# Fitting a nanobody to a helical face of MJ0125

A lone methionine sits among the charged and hydrophobic side chains of a mostly helical site on MJ0125, a putative RNase from Methanocaldococcus jannaschii.

Target sequence: MPKRDIKAFLYDILSYMDDIINFTKDMDYEEFINNKAIKYAVIRCLEVIGEAVKKIPKDIREKYPHIPFKELAGMRDKLIHQYFGVDYLTVWETAKYEIPEIKKEFEKIIKDLEEK

Starting nanobody: QVQLQESGGGLVQAGGSLRLSCTTSGFLVDKKRKSWFRQAPGEEREFVGAISYSGIKTYYADSVKGRFTISRDNAKNTFYLQMNSLKTEDTAVYYCAAERDLVSPIYFNEDDYYWGQGTQVTVSS

Structure prediction before any mutation:
Amino acid sequence: MPKRDIKAFLYDILSYMDDIINFTKDMDYEEFINNKAIKYAVIRCLEVIGEAVKKIPKDIREKYPHIPFKELAGMRDKLIHQYFGVDYLTVWETAKYEIPEIKKEFEKIIKDLEEK
Amino acid sequence: QVQLQESGGGLVQAGGSLRLSCTTSGFLVDKKRKSWFRQAPGEEREFVGAISYSGIKTYYADSVKGRFTISRDNAKNTFYLQMNSLKTEDTAVYYCAAERDLVSPIYFNEDDYYWGQGTQVTVSS
């Protein structure tokens, strides 16, 4: 994958993370579980992020070993499997509290790539 | 790097109480579901209980329900196991653990957790 494709790809991932942040903004857990549209949108964004992370080249992933690439890449499989018994509290805590921190790390990857 | 450190183990008489603590560090570790496990000599490591990041949900093994309470203090990156009405069969090495996955795994696998070093709890009759 060319480096130009990588940057555009990373920006797409950031856009889905931004969507998750906006969907859960000013919301508590009870509001989240009672809003089917938001629940499904957040789950879909997590799935798409997971598929997109699989396409990041191994040499880039290895430069940032603290970023949970493996866990992100497995997101779709875990969410599909868990859909028959989805733990919406875990989905919400991931979306609300983890995604914002992971987004900051992806922004650092883009900054590093632009400086080269 | 991710680190978990237990403290508070020791010797206690049956019917007594003990409180274990686990401090955590590492990227995203403070936001993970936290768990306690235990392992008696010659036995497999067994689940004791877990608590979600927000504390909204707690989970307990049947053998400890009503006697053990898990809590967490997210500002201190610390979670606790309050053990009351202790029995000799509660004697074990107690491990704190944090889940690695962004969404809880369906199947238990030791590789899906970060582990502490363990603390001995001995309940005398």
């Amino acid at each position: 994958m060319p480096k130009r494709d990588i940057k555009a790809f990373l920006y797409d991932i950031l856009s889905y993370m931004d969507d998750i942040i906006n969907f859960t903004k000013d919301m508590d857990y009870e509001e989240f579980i009672n809003n089917k549209a938001i629940k499904y949108a957040v789950i879909r964004c997590l799935e798409v992020i997971g598929e997109a992370v699989k396409k990041i080249p191994k040499d880039i992933r290895e430069k940032y070993p603290h970023i949970p690439f493996k866990e992100l890449a497995g997101m779709r499989d875990k969410l599909i499997h868990q859909y028959f018994g989805v733990d919406y509290l875990t989905v919400w805590e991931t979306a609300k509290y983890e995604i914002p921190e992971i987004k900051k790390e992806f922004e650092k990857i883009i900054k590093d790539l632009e400086e080269k | 790097q991710v680190q978990l450190q237990e403290s508070g183990g020791g010797l206690v008489q049956a019917g007594g109480s003990l409180r274990l603590s686990c401090t955590t560090s590492g990227f995203l570790v403070d936001k993970k579901r936290k768990s306690w496990f235990r392992q008696a000599p010659g036995e497999e490591r067994e689940f004791v209980g877990a608590i979600s990041y927000s504390g909204i949900k707690t989970y307990y093994a049947d053998s400890v329900k009503g006697r053990f309470t898990i809590s967490r203090d997210n500002a201190k990156n610390t979670f606790y196991l309050q053990m009351n009405s202790l029995k000799t069969e509660d004697t074990a090495v107690y491990y704190c653990a944090a889940e690695r996955d962004l969404v809880s795994p369906i199947y238990f696998n030791e590789d899906d957790y970060y582990w502490g070093q363990g603390t001995q709890v001995t309940v005398s009759s």

All structures here are computed, and each mutation's effect is inferred from the predicted interface rather than measured. Every round mutates the current lead, the best nanobody so far, whose binding loops are CDR1, CDR2 and CDR3. Numbering runs sequentially along each chain, without an antibody scheme.

## Round 1: I to Y at position 106

In CDR3, I106 rests against the target's H81. Tyrosine here is predicted to weaken binding. Y106 hydrogen-bonds to target Q82 and lies against Q82 and Y83, plausible contacts that do not explain the loss.

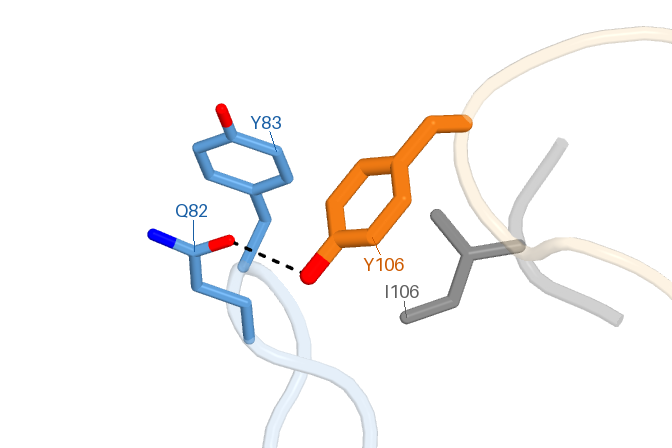
I to Y at position 106, overlaid on the new pose, with the old side chain gray, the new one orange and target Q82 and Y83 blue. The close-ups each come from a single predicted structure, whose polar contacts are dashed; only those that persist from model to model count as bonds in the text.

## Round 2: L to N at position 28, L to T at 102, S to H at 104

L28 in CDR1 touches target P68, E98, E101 and I102, while CDR3's L102 and S104 have no steady partners. The variant comes out far behind in the prediction, with no reliable placement. Losing L28's hydrophobic packing may contribute, but the three effects cannot be separated.

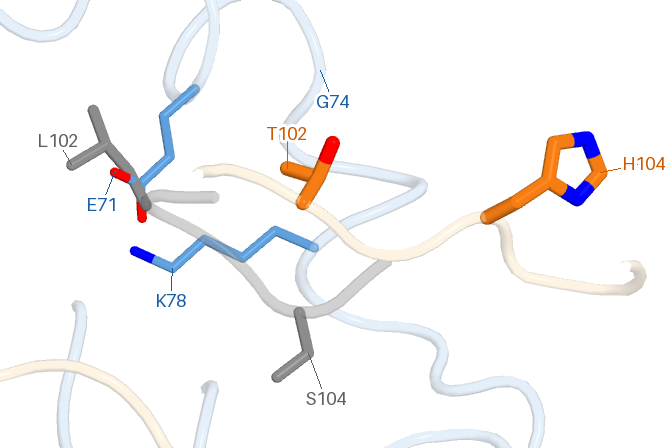
L to T at position 102 and S to H at 104, overlaid near target E71, G74 and K78.

## Round 3: K to R at position 31, I to F at 56, P to S at 105

CDR1's K31 lies against target Y97 and E98, and CDR2's I56 against target Y29 and L89. CDR3's P105 makes no lasting contact. Together, the mutations are predicted to destabilize the complex severely. No dependable pose emerges to show which is responsible.

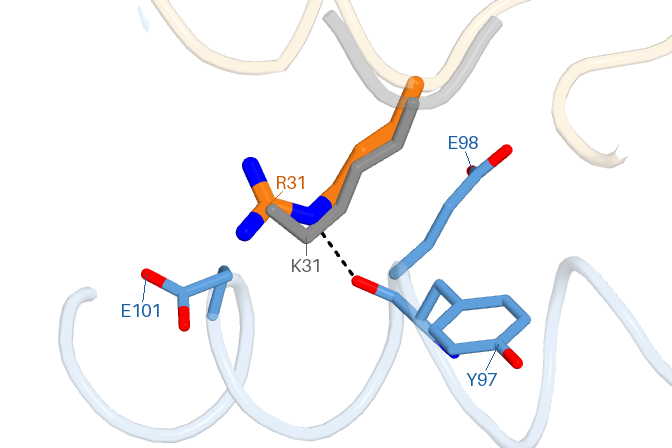
K to R at position 31, with target Y97, E98 and E101.

## Round 4: I to R at position 56

This mutation changes only the isoleucine that meets target Y29 and L89. It is predicted to impair binding greatly, and the nanobody's placement is uncertain. A long, charged side chain probably suits this hydrophobic patch less than a compact, nonpolar one.

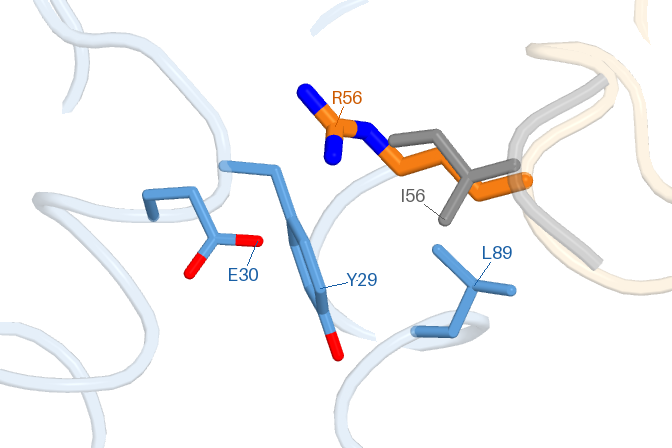
I to R at position 56, with target Y29, E30 and L89.

## Round 5: S to V at position 104

S104 has no consistent target contact in the starting design. Valine is predicted to strengthen binding greatly, and this variant becomes the current lead.

V104 forms a backbone-to-backbone hydrogen bond with target D87. It also rests on target T90 and bonds to it through its own backbone, while binder L102 now reaches target T94. Serine has the same backbone groups, so the benefit is probably partly conformational: valine branches at its beta carbon, which favors an extended backbone suited to such pairing.

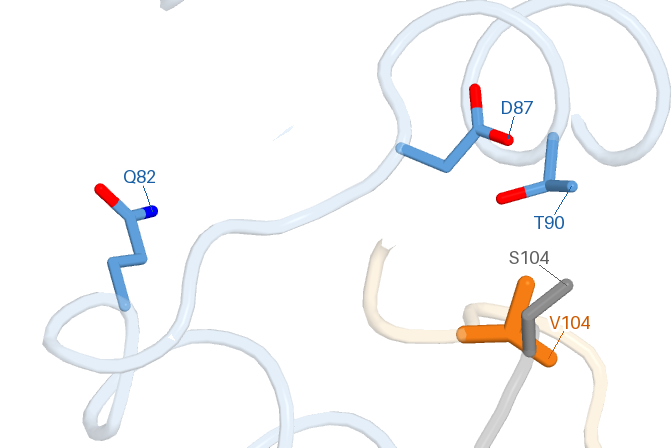
S to V at position 104, with target Q82, D87 and T90.

## Round 6: S to L at position 52, K to R at 57, V to F at 103

In CDR2, S52 and K57 touch target L89, and S52 hydrogen-bonds to target E93. CDR3's V103 nestles among target M75, K78, L79 and V91. The combination falls far behind in the prediction and yields no trustworthy pose. All three side chains grow, so crowding is plausible, and leucine also lacks serine's hydroxyl.

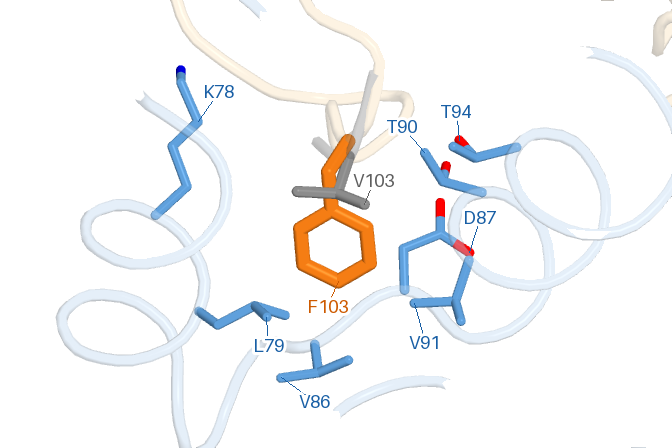
V to F at position 103, with target residues including K78, L79 and V91.

## Round 7: I to R at position 56, L to F at 102, I to Y at 106

In the current lead, I56 meets target Y29 and L89. L102 sits among target E71, L72, M75, T94, E98 and I102, and I106 pairs backbones with target G85 and touches D87. These mutations are predicted to weaken binding sharply.

The pose shifts. R56 keeps its neighbors and adds a salt bridge to target E30, F102 lands on target D77 and K78, and Y106 moves to target H81, Q82 and Y83. Round 4 makes arginine a suspect, though it may not act alone.

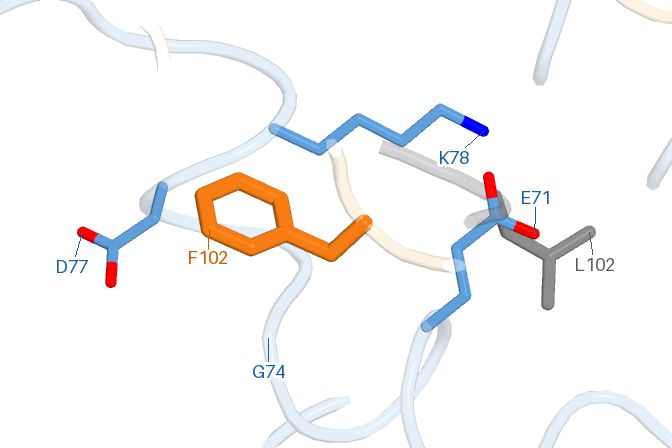
L to F at position 102, overlaid near target E71, G74, D77 and K78.

## Round 8: L to F at position 102, V to S at 104, P to T at 105

L102 occupies the pocket by target M75, V104 bonds to target D87 and T90, and P105 grazes target G85, V86 and D87. The prediction puts this variant far behind.

F102 retains target E71, M75 and T94, but S104 switches to target K78, L79 and Q82, with T105 also at K78 and Q82. Undoing round 5 probably helps rearrange the loop.

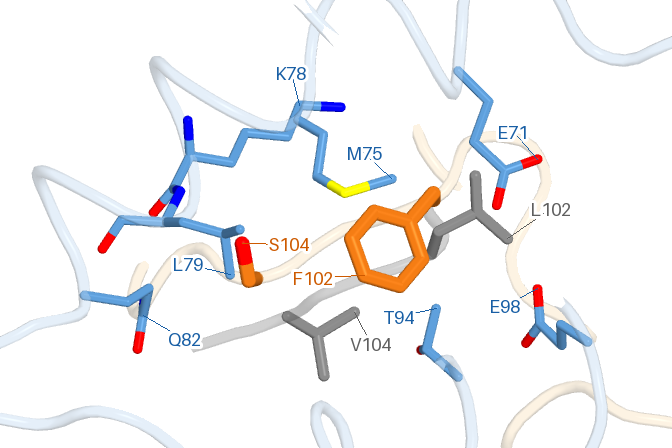
L to F at position 102 and V to S at 104, with target residues including M75, K78, L79 and Q82.

## Round 9: I to L at position 106

I106 bonds to the backbone of target G85 and leans on D87. Leucine leaves predicted binding about the same and is not kept. L106 has no steady partner, but new hydrogen bonds, from binder R33 to target T90 and binder V103 to target Q82, may compensate.

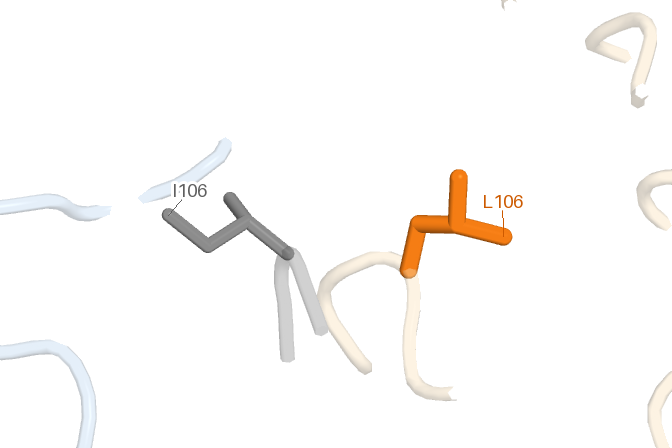
I to L at position 106, overlaid, with no target residue near enough to draw.

## Round 10: D to G at position 101

CDR3's D101 forms a salt bridge with target K78. Glycine comes out about level in the prediction, so the current lead stands. G101 only brushes target E71. The bridge seems dispensable, perhaps because water competes well for these charges.

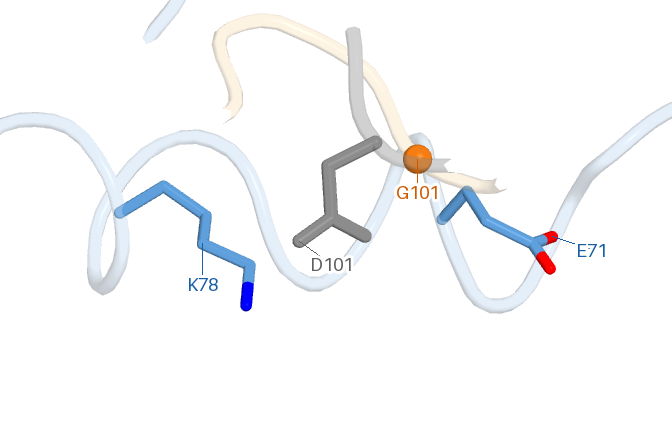
D to G at position 101, with target E71 and K78.

## Round 11: K to H at position 32, I to L at 56, V to N at 104

CDR1's K32 makes a salt bridge with target E98, I56 covers target Y29 and L89, and V104 holds target D87 and T90. The set is predicted to destabilize the complex heavily, leaving no convincing pose. It alters contacts in all three loops, so no single mutation can take the blame.

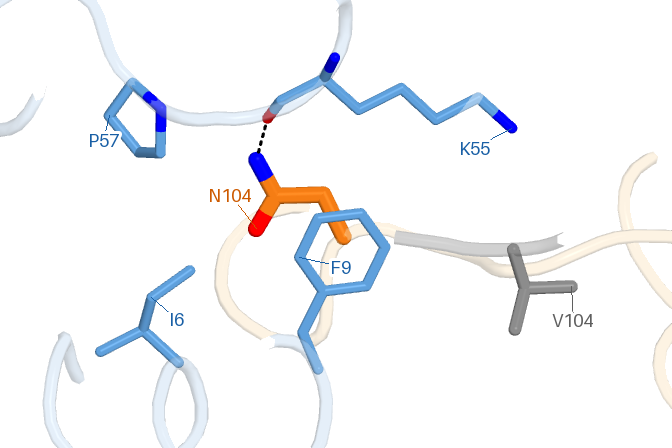
V to N at position 104, overlaid near target I6, F9, K55 and P57.

## Round 12: V to T at position 104

Here only V104, the partner of target D87 and T90, changes. Predicted binding is essentially unaffected, and valine stays. T104 keeps the backbone bond to target T90 and touches K78, though the D87 bond is gone. Threonine has serine's hydroxyl but valine's branching, which suggests that shape matters more here than polarity.

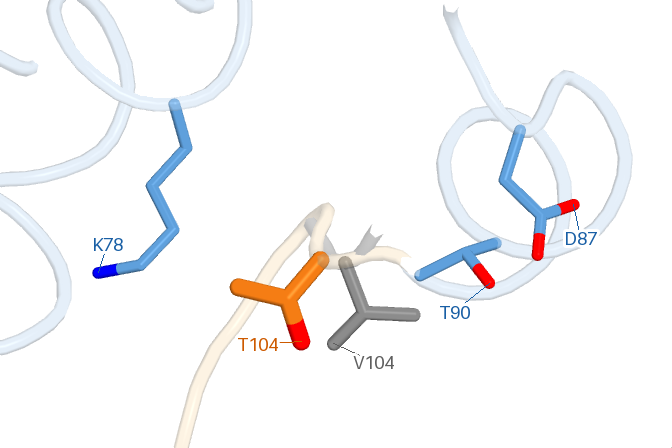
V to T at position 104, with target K78, D87 and T90.

## Round 13: V to Q at position 103

V103 is surrounded by target M75, K78, L79 and V91. Glutamine is predicted to impair binding severely. Q103 hydrogen-bonds to target Q82 and touches K78 and T90, but loses M75, L79 and V91. The new polar bonds apparently cannot repay the lost hydrophobic packing.

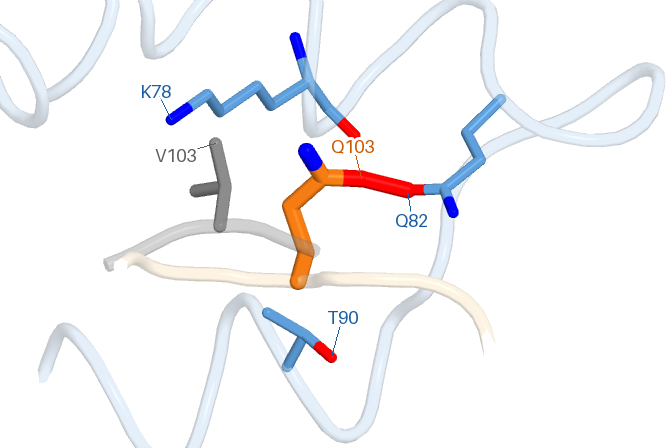
V to Q at position 103, overlaid near target K78, Q82 and T90.

## Round 14: D to N at position 101, P to T at 105, I to Y at 106

D101 pairs with target K78, P105 skims target residues 85 to 87, and I106 contacts target G85 and D87. The trio is predicted to stabilize the complex, and all three mutations join the current lead.

N101 makes little contact, T105 rests on target K78, and Y106 spreads over target F84, G85, V86 and D87 while keeping the G85 backbone bond. The credit cannot be divided. The same tyrosine fell behind in round 1, where it lay elsewhere, so V104 may have changed what it can reach.

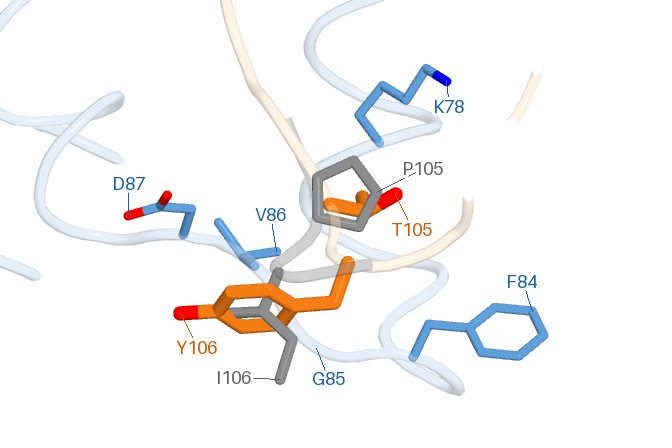
I to Y at position 106 and P to T at 105, with target K78 and F84 through D87.

## Round 15: L to F at position 102

L102 contacts target E71, L72, M75, T94, E98 and I102, and its backbone bonds to T94. Phenylalanine is predicted to improve binding and is carried forward.

F102 preserves all these contacts and adds target P68, so the larger ring probably fills the pocket more completely. In rounds 7 and 8 this mutation had different companions and sat differently, a reminder that a losing combination can hide a useful mutation.

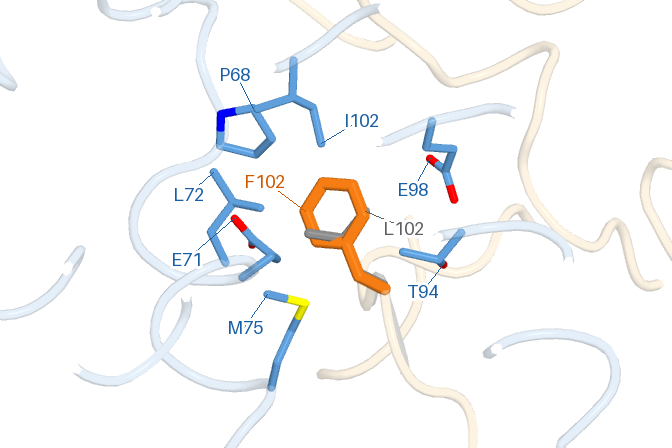
L to F at position 102, with target P68, E71, L72, M75, T94, E98 and I102.

## Round 16: N to G at position 101, Y to K at 106, Y to D at 107

In CDR3, N101 scarcely meets target E71 and K78, Y106 lies on target G85 and D87, and Y107 on target Q82 and G85. This variant comes out slightly behind in the prediction and is set aside.

K106 keeps the backbone bond to target G85 but loses D87, while G101 and D107 make only glancing contact. Reduced aromatic packing may explain the small cost.

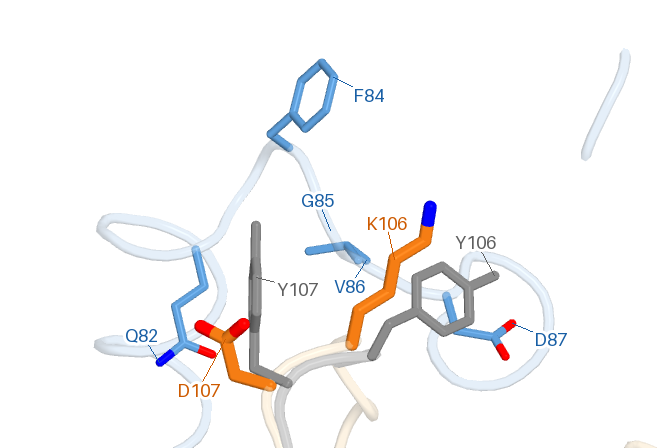
Y to K at position 106 and Y to D at 107, with target Q82 and F84 through D87.

## The final design

The best design is that of round 15, far ahead of the start in the prediction and with a confidently modelled interface. Its new residues, all in CDR3, are N101, F102, V104, T105 and Y106.

Final sequence: QVQLQESGGGLVQAGGSLRLSCTTSGFLVDKKRKSWFRQAPGEEREFVGAISYSGIKTYYADSVKGRFTISRDNAKNTFYLQMNSLKTEDTAVYYCAAERNFVVTYYFNEDDYYWGQGTQVTVSS

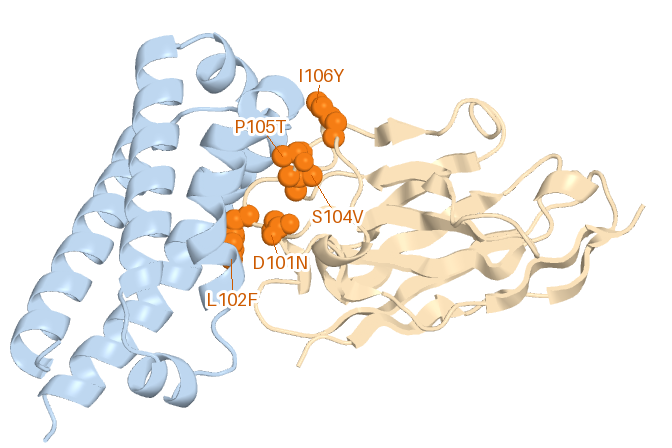
The final complex, with the target pale blue, the binder pale orange and the mutated side chains as orange spheres.

## What this target wants

The predictions favor a CDR3 that combines hydrophobic packing with backbone pairing. Binder position 102 suits a large nonpolar side chain, with phenylalanine preferred over leucine, in the pocket by target L72 and M75. Position 103 suits a compact hydrophobic one against target M75 and L79. Position 104 favors beta branching, from valine or threonine, beside target T90. Tyrosines at 106 and 107 can cover the surface around target G85, although 106 depends on context, and 101 needs no charge.

Around this core, the favored design keeps hydrophobic L28 and I56, salt bridges from K32 and R33 to target E98 and D87, and hydrogen bonds from S52 and S54 to target E93. Of these, only position 56 is tested alone.

The predictions argue against arginine at 56, glutamine at 103 and serine at 104, and more broadly against trading snug hydrophobic packing for extra polar contacts.